Engineer: The target is a cell wall-binding protein from Micromonospora, possibly just one domain of it: MSGVSLTLHAMTTWLYAYDGGKPFAWTSDGRDYWIVGGSTWWARRDGKWLYSPRGRVVGYFDGQTVYDSDTHRPAYFVG

The starting binder is a nanobody, numbered sequentially along its chain: QVQLVESGGGLVQAGGSLRLSCAVSGRTSDVNSVGWFRQAPGKEREFVAGISWSSGKTYVADSAKGRFTISRDNAKNSVYLQMDSLKPEDTALYYCAANVASRTTIRTNEDYYQYWGQGTQVTVSS

This is the structural model for those sequences.
């Protein structure tokens, strides 16, 4: 969308634990995700994939759900 | 945020024993599992043993199986690594680490652990 206003760009997107809905991580740029409660970098999104700071795939998006890359079960959802 | 502080390292002769402790503090309700890792000079950090916070299930790496035991004390938010039959090859800096992701499975790859202690040195002399 080429006409996105500055107010729409200021939004924070949250990831919540699939079990119980506890906030886990957030992003302000859709790329870097940070663990709630501090400044700990959790992962970087590239396409559907989420990469740890060392470059390992730890999760992937399918729609509004993030799946665990090892078990392929839902881990988080977008709120 | 979670803080971890290791203790109990030291110098011991081969065949001896040490007990390492990991005190876990901060947002401990976020912790899913705690793992012990070790790093010898010039080597990659490697998994040693882990314990699930909720279930108490444990997993010990093949190199330590039968010699090392991991346990926890929920009242003290502490995790212990009992190391028996120590070998010179066990010489390393030992770290405890917390996995706060929403999974209960013990992970052996360090990339699944978000919080780390400063380490405690274990030196096993021949």
């Amino acid at each position: 969308m080429s006409g996105v206003s500055l107010t729409l760009h200021a939004m924070t997107t949250w990831l919540y634990a699939y079990d119980g809905g506890k906030p886990f991580a957030w992003t302000s740029d859709g790329r870097d995700y940070w663990i709630v409660g501090g400044s700990t970098w959790w992962a970087r999104r590239d396409g559907k994939w989420l990469y740890s700071p060392r470059g390992r795939v730890v999760g992937y998006f399918d729609g509004q759900t993030v799946y665990d890359s090892d078990t392929h079960r839902p881990a988080y959802f977008v709120g | 945020q979670v803080q971890l502080v290791e203790s109990g390292g030291g110098l011991v002769q081969a065949g001896g024993s040490l007990r390492l402790s990991c005190a876990v503090s901060g947002r401990t309700s976020d912790v899913n599992s705690v793992g012990w890792f070790r790093q010898a000079p010039g080597k990659e950090r490697e998994f040693v043993a882990g314990i699930s916070w909720s279930s108490g299930k444990t997993y010990v790496a093949d190199s330590a199986k039968g010699r090392f035991t991991i346990s926890r004390d929920n009242a003290k938010n502490s995790v212990y690594l009992q190391m028996d039959s120590l070998k010179p090859e066990d010489t390393a800096l030992y770290y405890c680490a917390a996995n706060v992701a929403s999974r209960t499975t013990i992970r052996t790859n360090e990339d699944y652990y978000q919080y780390w202690g400063q380490g405690t040195q274990v030196t096993v002399s021949s």

What does the site look like?

Analyst: The target's strands present hydrophobic F24, I35, W42, V58 and Y76. Around them lie basic K22, R54 and R56 and acidic D68 and D70. The binder engages mostly through CDR3, where the swaps sit unless noted. Every structure and outcome here is a computational prediction, not a laboratory measurement. Each variant is compared with its parent, the best design so far.

Engineer: Take R107A, D111L and Y115L. The binder's R107 forms salt bridges with target D68 and D70, D111 pairs with R54, and Y115 grazes I35 and T40. Is predicted binding stronger or weaker?

Analyst: Weaker, and the variant cannot be placed reliably. Removing charge pairs probably hurts, but the swaps can't be judged separately.

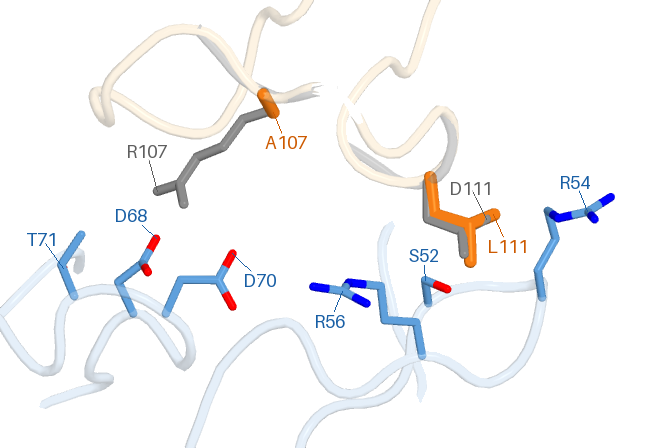
D111L and R107A overlaid on the parent's pose, with old side chains gray, new ones orange and target residues, including R54, D68 and D70, blue. In every panel, a dashed line is a polar contact in that particular model; the discussion ignores those that don't recur across predictions.

Engineer: Consider A101Y, S102L and R107F. A101 rests on target F24, S102 brushes Y76, and R107 has its salt bridges. How does predicted affinity compare?

Analyst: It falls short of the parent, with no dependable binding position. Added bulk or lost charge could be responsible.

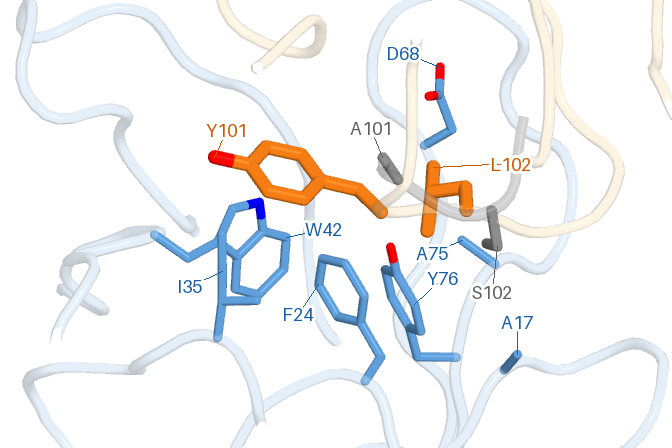
A101Y and S102L near target F24, W42 and Y76.

Engineer: S102Y alone replaces that serine skimming Y76. Is it predicted to bind worse?

Analyst: No, far better, and it becomes the parent. Y102 lies against target W42 and V58 and hydrogen-bonds to W42. The ring likely covers hydrophobic surface that serine leaves open. The binder's Q1 also gains contact with G38, and both Q1 and Y115 hydrogen-bond to T40.

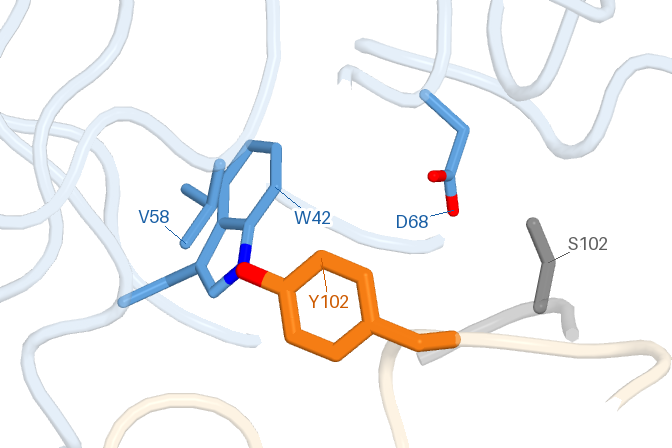
S102Y near target W42, V58 and D68, with the parent overlaid on the variant's pose.

Engineer: Y115T replaces a tyrosine that now leans on target I35 and T40 and has that hydrogen bond. Is predicted binding better, or not?

Analyst: Not better, far worse. T115 makes no lasting contact with the target. Threonine has a hydroxyl too, but seems too short to deliver it.

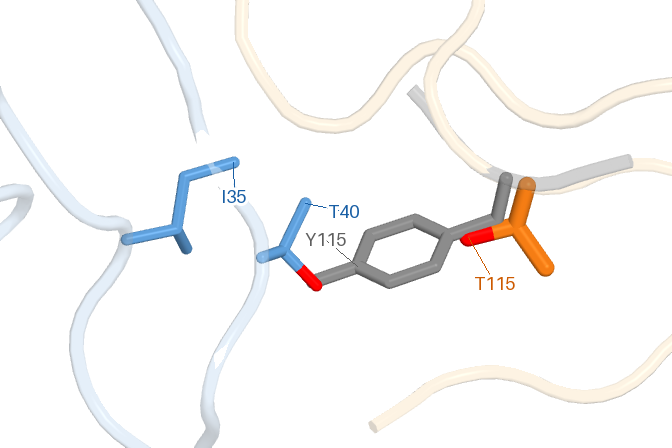
Y115T beside target I35 and T40.

Engineer: Y112H changes a ring that lies against target R56 and V58 and hydrogen-bonds to D70. Stronger or weaker in the prediction?

Analyst: Weaker. H112 keeps the D70 bond but loses the packing, and the binder's Q1 leaves G38 and T40. The polar bond alone appears insufficient.

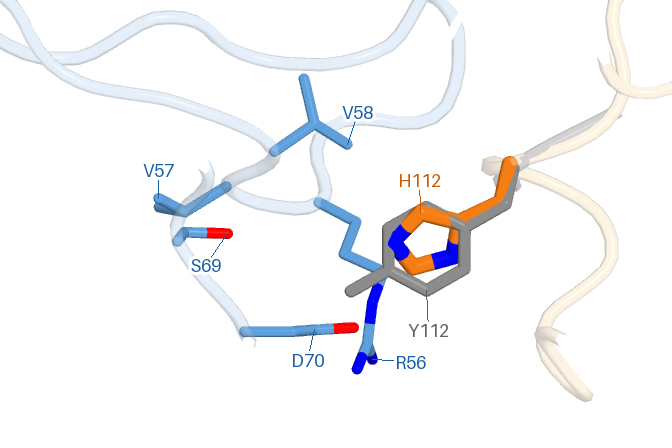
Y112H among target R56, V58 and D70.

Engineer: What about A101W, D111W and Y115I? A101 nestles against target F24 and W42, its backbone hydrogen-bonded to Y76. D111 pairs with R54 and R56, and Y115 covers I35 and T40. How does the variant compare?

Analyst: Its predicted affinity falls far short, and its placement is uncertain. Tryptophan may crowd position 101, but the other swaps remove polar interactions too.

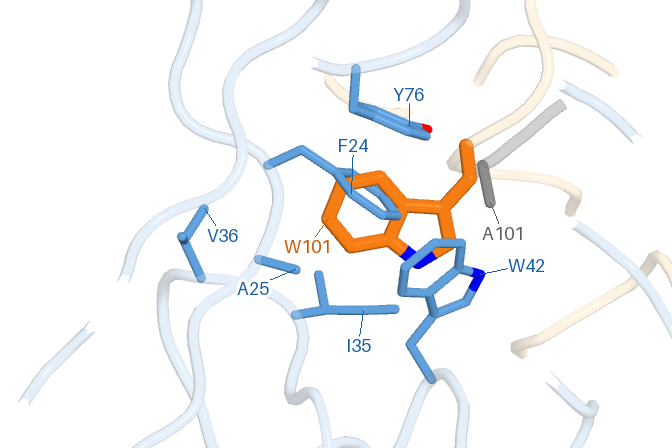
A101W overlaid on the parent's pose near target F24, W42 and Y76.

Engineer: D111L by itself replaces the aspartate paired with target R54 and R56. Is modelled binding worse?

Analyst: Yes, far worse, with no trustworthy pose. Leucine is roughly similar in shape but uncharged, which suggests these arginines need the carboxylate.

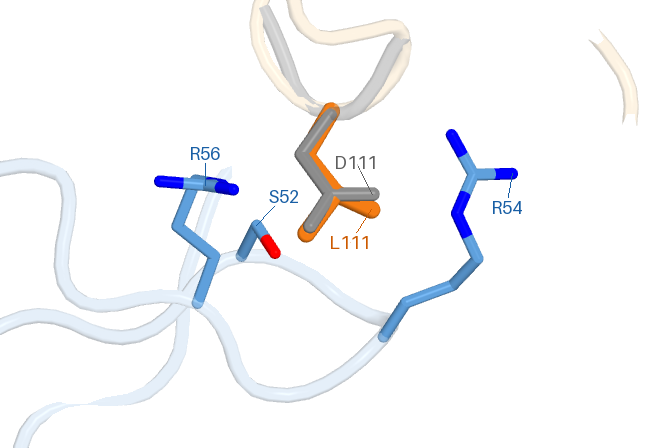
D111L overlaid on the parent's pose near target S52, R54 and R56.

Engineer: Try A101M, R107F and N109W. A101 sits against target F24 and W42, R107 pairs with D68 and D70, and N109 touches and hydrogen-bonds to R56. Does predicted binding improve, or not?

Analyst: It gets far worse, and no clear arrangement emerges. Every swap adds hydrophobic character, but none can be singled out.

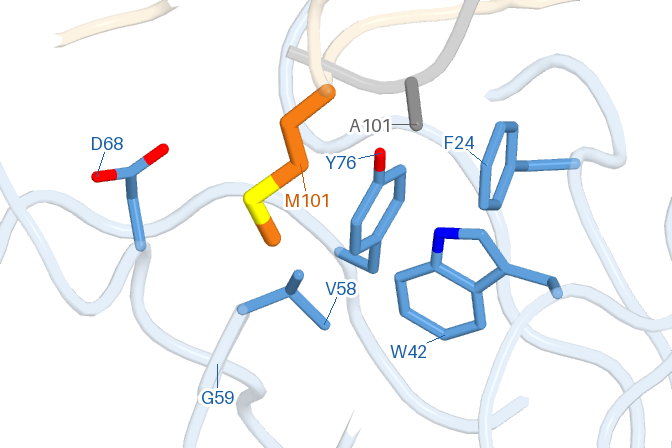
A101M near target F24, W42 and Y76.

Engineer: Y115I on its own changes the tyrosine lying over target I35 and bonded to T40. Is the predicted binder stronger or weaker?

Analyst: Weaker. I115 only skims T40, and the binder's R27 ends up near the like-charged target K22. As with threonine, a shorter side chain seems unable to match tyrosine's reach.

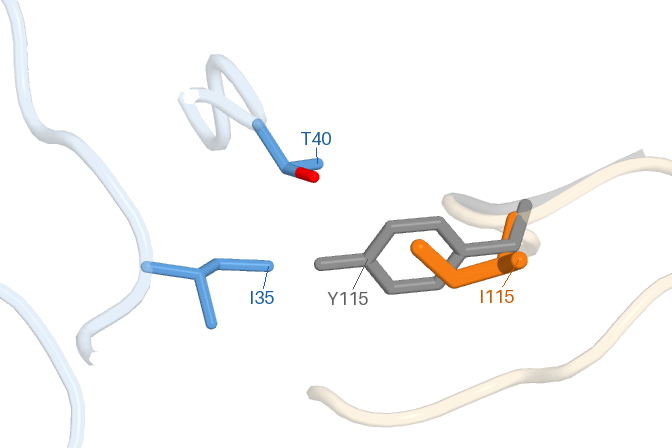
Y115I beside target I35 and T40.

Engineer: Take V100P, A101T and R107L. V100 lightly touches target F24 and I35, A101 contacts F24, W42 and Y76, and R107 pairs with the aspartates. How does computed affinity compare?

Analyst: It falls well short, and the complex is poorly defined. Proline might distort the loop beside A101's backbone bond, though either other swap could be the cause.

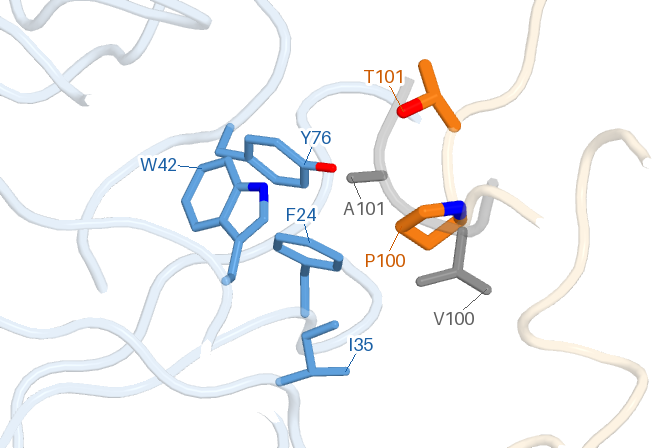
A101T and V100P overlaid on the parent's pose near target F24, I35 and W42.

Engineer: Consider D30Y, in CDR1, with N109G and E110P. D30 forms a salt bridge with target K22, N109 hydrogen-bonds to R56, and E110 pairs with R54. Is predicted binding worse?

Analyst: Yes, much worse, without a reliable pose. Acidic partners disappear while glycine and proline change the backbone's flexibility, and either effect could matter.

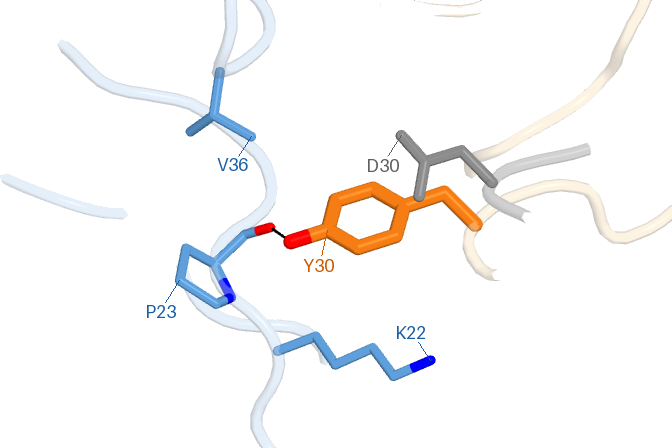
D30Y near target K22, P23 and V36.

Engineer: What of Y102F, T104S and R107Y? Y102 contacts target W42 and V58, T104 grazes T71, and R107 has its salt bridges to D68 and D70. Better in the prediction, or not?

Analyst: Better, yes, and all three carry forward. F102 loses the W42 hydrogen bond but extends its packing to D68, A75 and Y76. Y107 lies along D68 and D70, hydrogen-bonding to D68. The binder's S104 and T105 settle against T71, D111 bonds to S52, and Y112 shifts from R56 toward V58's backbone. A closer overall fit is plausible, but this variant alone can't assign credit.

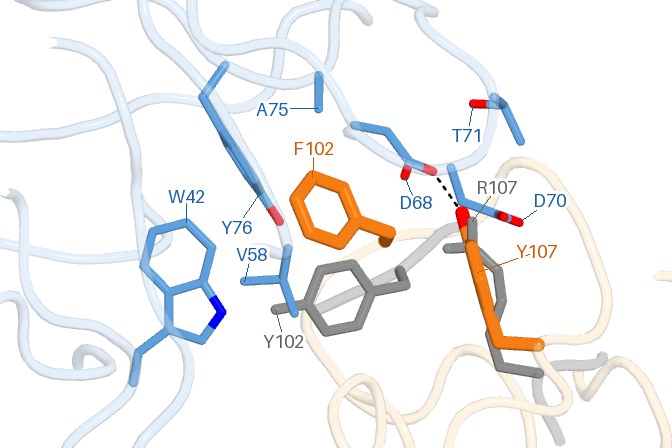
Y102F and R107Y near target W42, V58, D68, D70 and Y76.

Engineer: Y107R puts arginine back in place of the ring lying along target D68 and D70. Is predicted binding stronger or weaker?

Analyst: Weaker. The salt bridges return, but the binder's S104 and T105 lose T71. So tyrosine itself helps in this parent, perhaps by seating the loop better than charge pairing does.

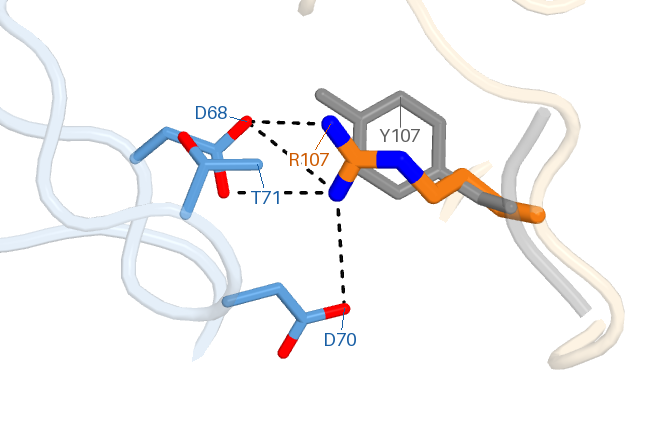
Y107R beside target D68, D70 and T71.

Engineer: Y107N replaces the same tyrosine, with its packing and D68 hydrogen bond. How does modelled affinity compare?

Analyst: It falls far below the parent's. N107 hydrogen-bonds to target D70, but the T71 contacts vanish again. Asparagine offers neither the ring's surface nor arginine's charge, which may explain the larger drop.

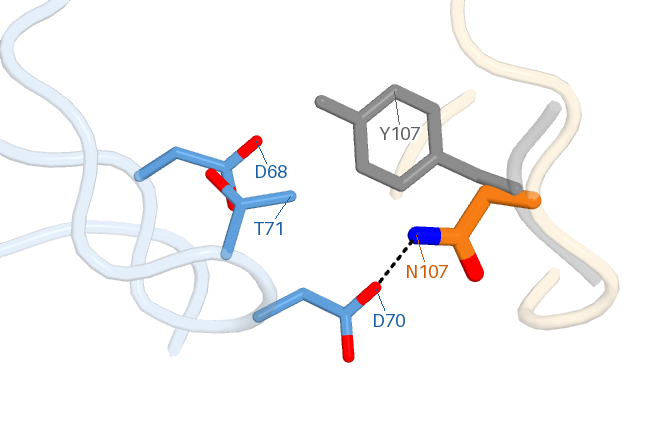
Y107N beside target D68, D70 and T71.

Engineer: N109D changes an asparagine that now only brushes target R56. Is it expected to bind worse?

Analyst: Yes, worse, even though D109 forms a salt bridge with R56. The contacts don't explain that. One possibility is repulsion from the binder's neighbouring E110 and D111.

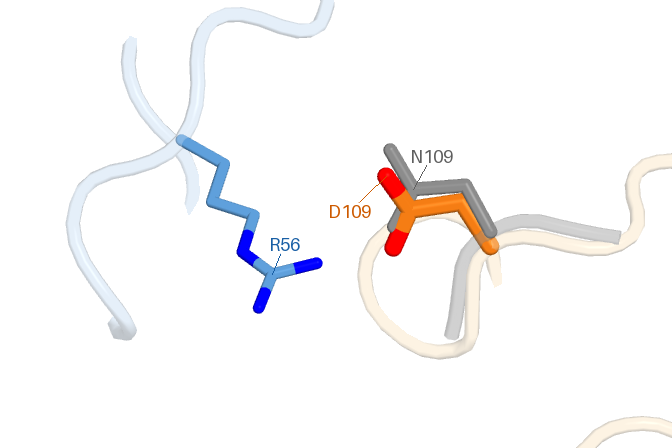
N109D beside target R56.

Engineer: Y112K replaces a ring that lies against target V58 and D70, with hydrogen bonds to their backbones and to D68 and S69. Is predicted binding better, or not?

Analyst: Not better, about unchanged, so the parent stays. K112 keeps the packing and backbone bond at V58 and forms salt bridges with D68 and D70, while the binder's D111 pairs with R56. Unlike histidine earlier, lysine retains V58, and its charge may make up for the ring.

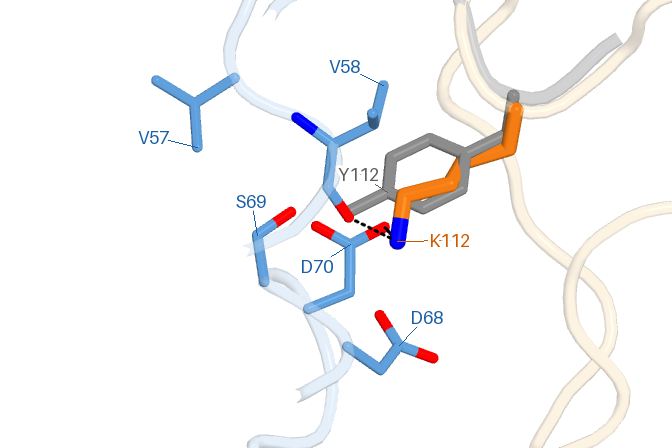
Y112K among target V58, D68, S69 and D70.

Engineer: N109Y replaces the asparagine grazing target R56. Stronger or weaker, as predicted?

Analyst: Stronger, and it becomes the parent. Y109 lies against R56, plausibly because an aromatic face suits arginine's flat, charged end. The binder's D111 trades R54 for a salt bridge with R56, and S104 hydrogen-bonds to T71, though Y112 loses its bond to V58's backbone.

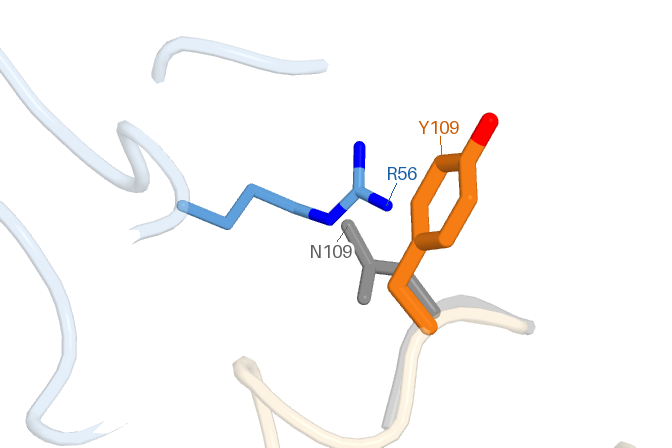
N109Y beside target R56.

Engineer: Y109F removes the hydroxyl from that ring resting on target R56. How does predicted affinity compare?

Analyst: It falls far short, and the variant has no dependable placement. The hydroxyl seems to matter, yet Y109 shows no hydrogen bond to the target, so the contacts leave this unexplained.

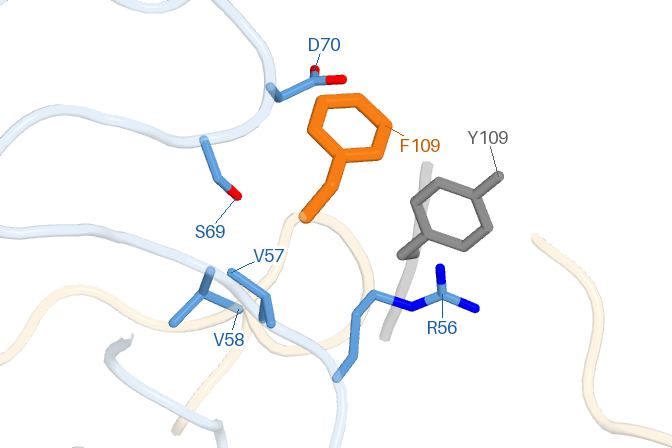
Y109F overlaid on the parent's pose near target R56, V58 and D70.

Engineer: Which design comes out best overall?

Analyst: The one carrying S102F, T104S, R107Y and N109Y. It is predicted to bind far better than the start, with a confidently modelled interface. Its sequence is: QVQLVESGGGLVQAGGSLRLSCAVSGRTSDVNSVGWFRQAPGKEREFVAGISWSSGKTYVADSAKGRFTISRDNAKNSVYLQMDSLKPEDTALYYCAANVAFRSTIYTYEDYYQYWGQGTQVTVSS

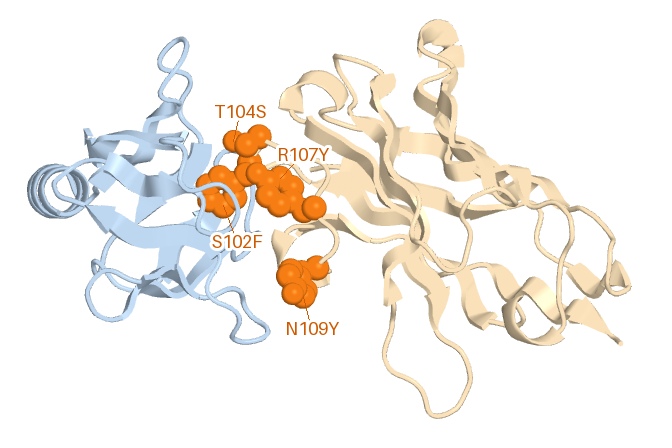
The whole final complex, with the target pale blue, the binder pale orange and side chains that differ from the start as orange spheres.

Engineer: What does this target want from a binder?

Analyst: The predictions favor a CDR3 that combines aromatic packing with well-placed acidic residues. Binder position 102 wants a ring against target W42 and V58. Tyrosine is preferred at 107 along D68 and D70, at 109 against R56, and at 115 over I35 and T40. Position 111 wants aspartate by the arginines. At 112, tyrosine and lysine fare alike, both retaining V58.

The favored design also keeps a small A101 against F24 and W42, D30 paired with K22, E110 paired with R54, and S104 against T71. These positions only change alongside others, so their individual importance is less certain.

The predictions argue against leucine at 111, shorter side chains at 107 or 115, histidine at 112, and aspartate or phenylalanine at 109. They also caution against adding a salt bridge for its own sake: at 107 and 109, tyrosine outperforms the side chain with the complementary charge.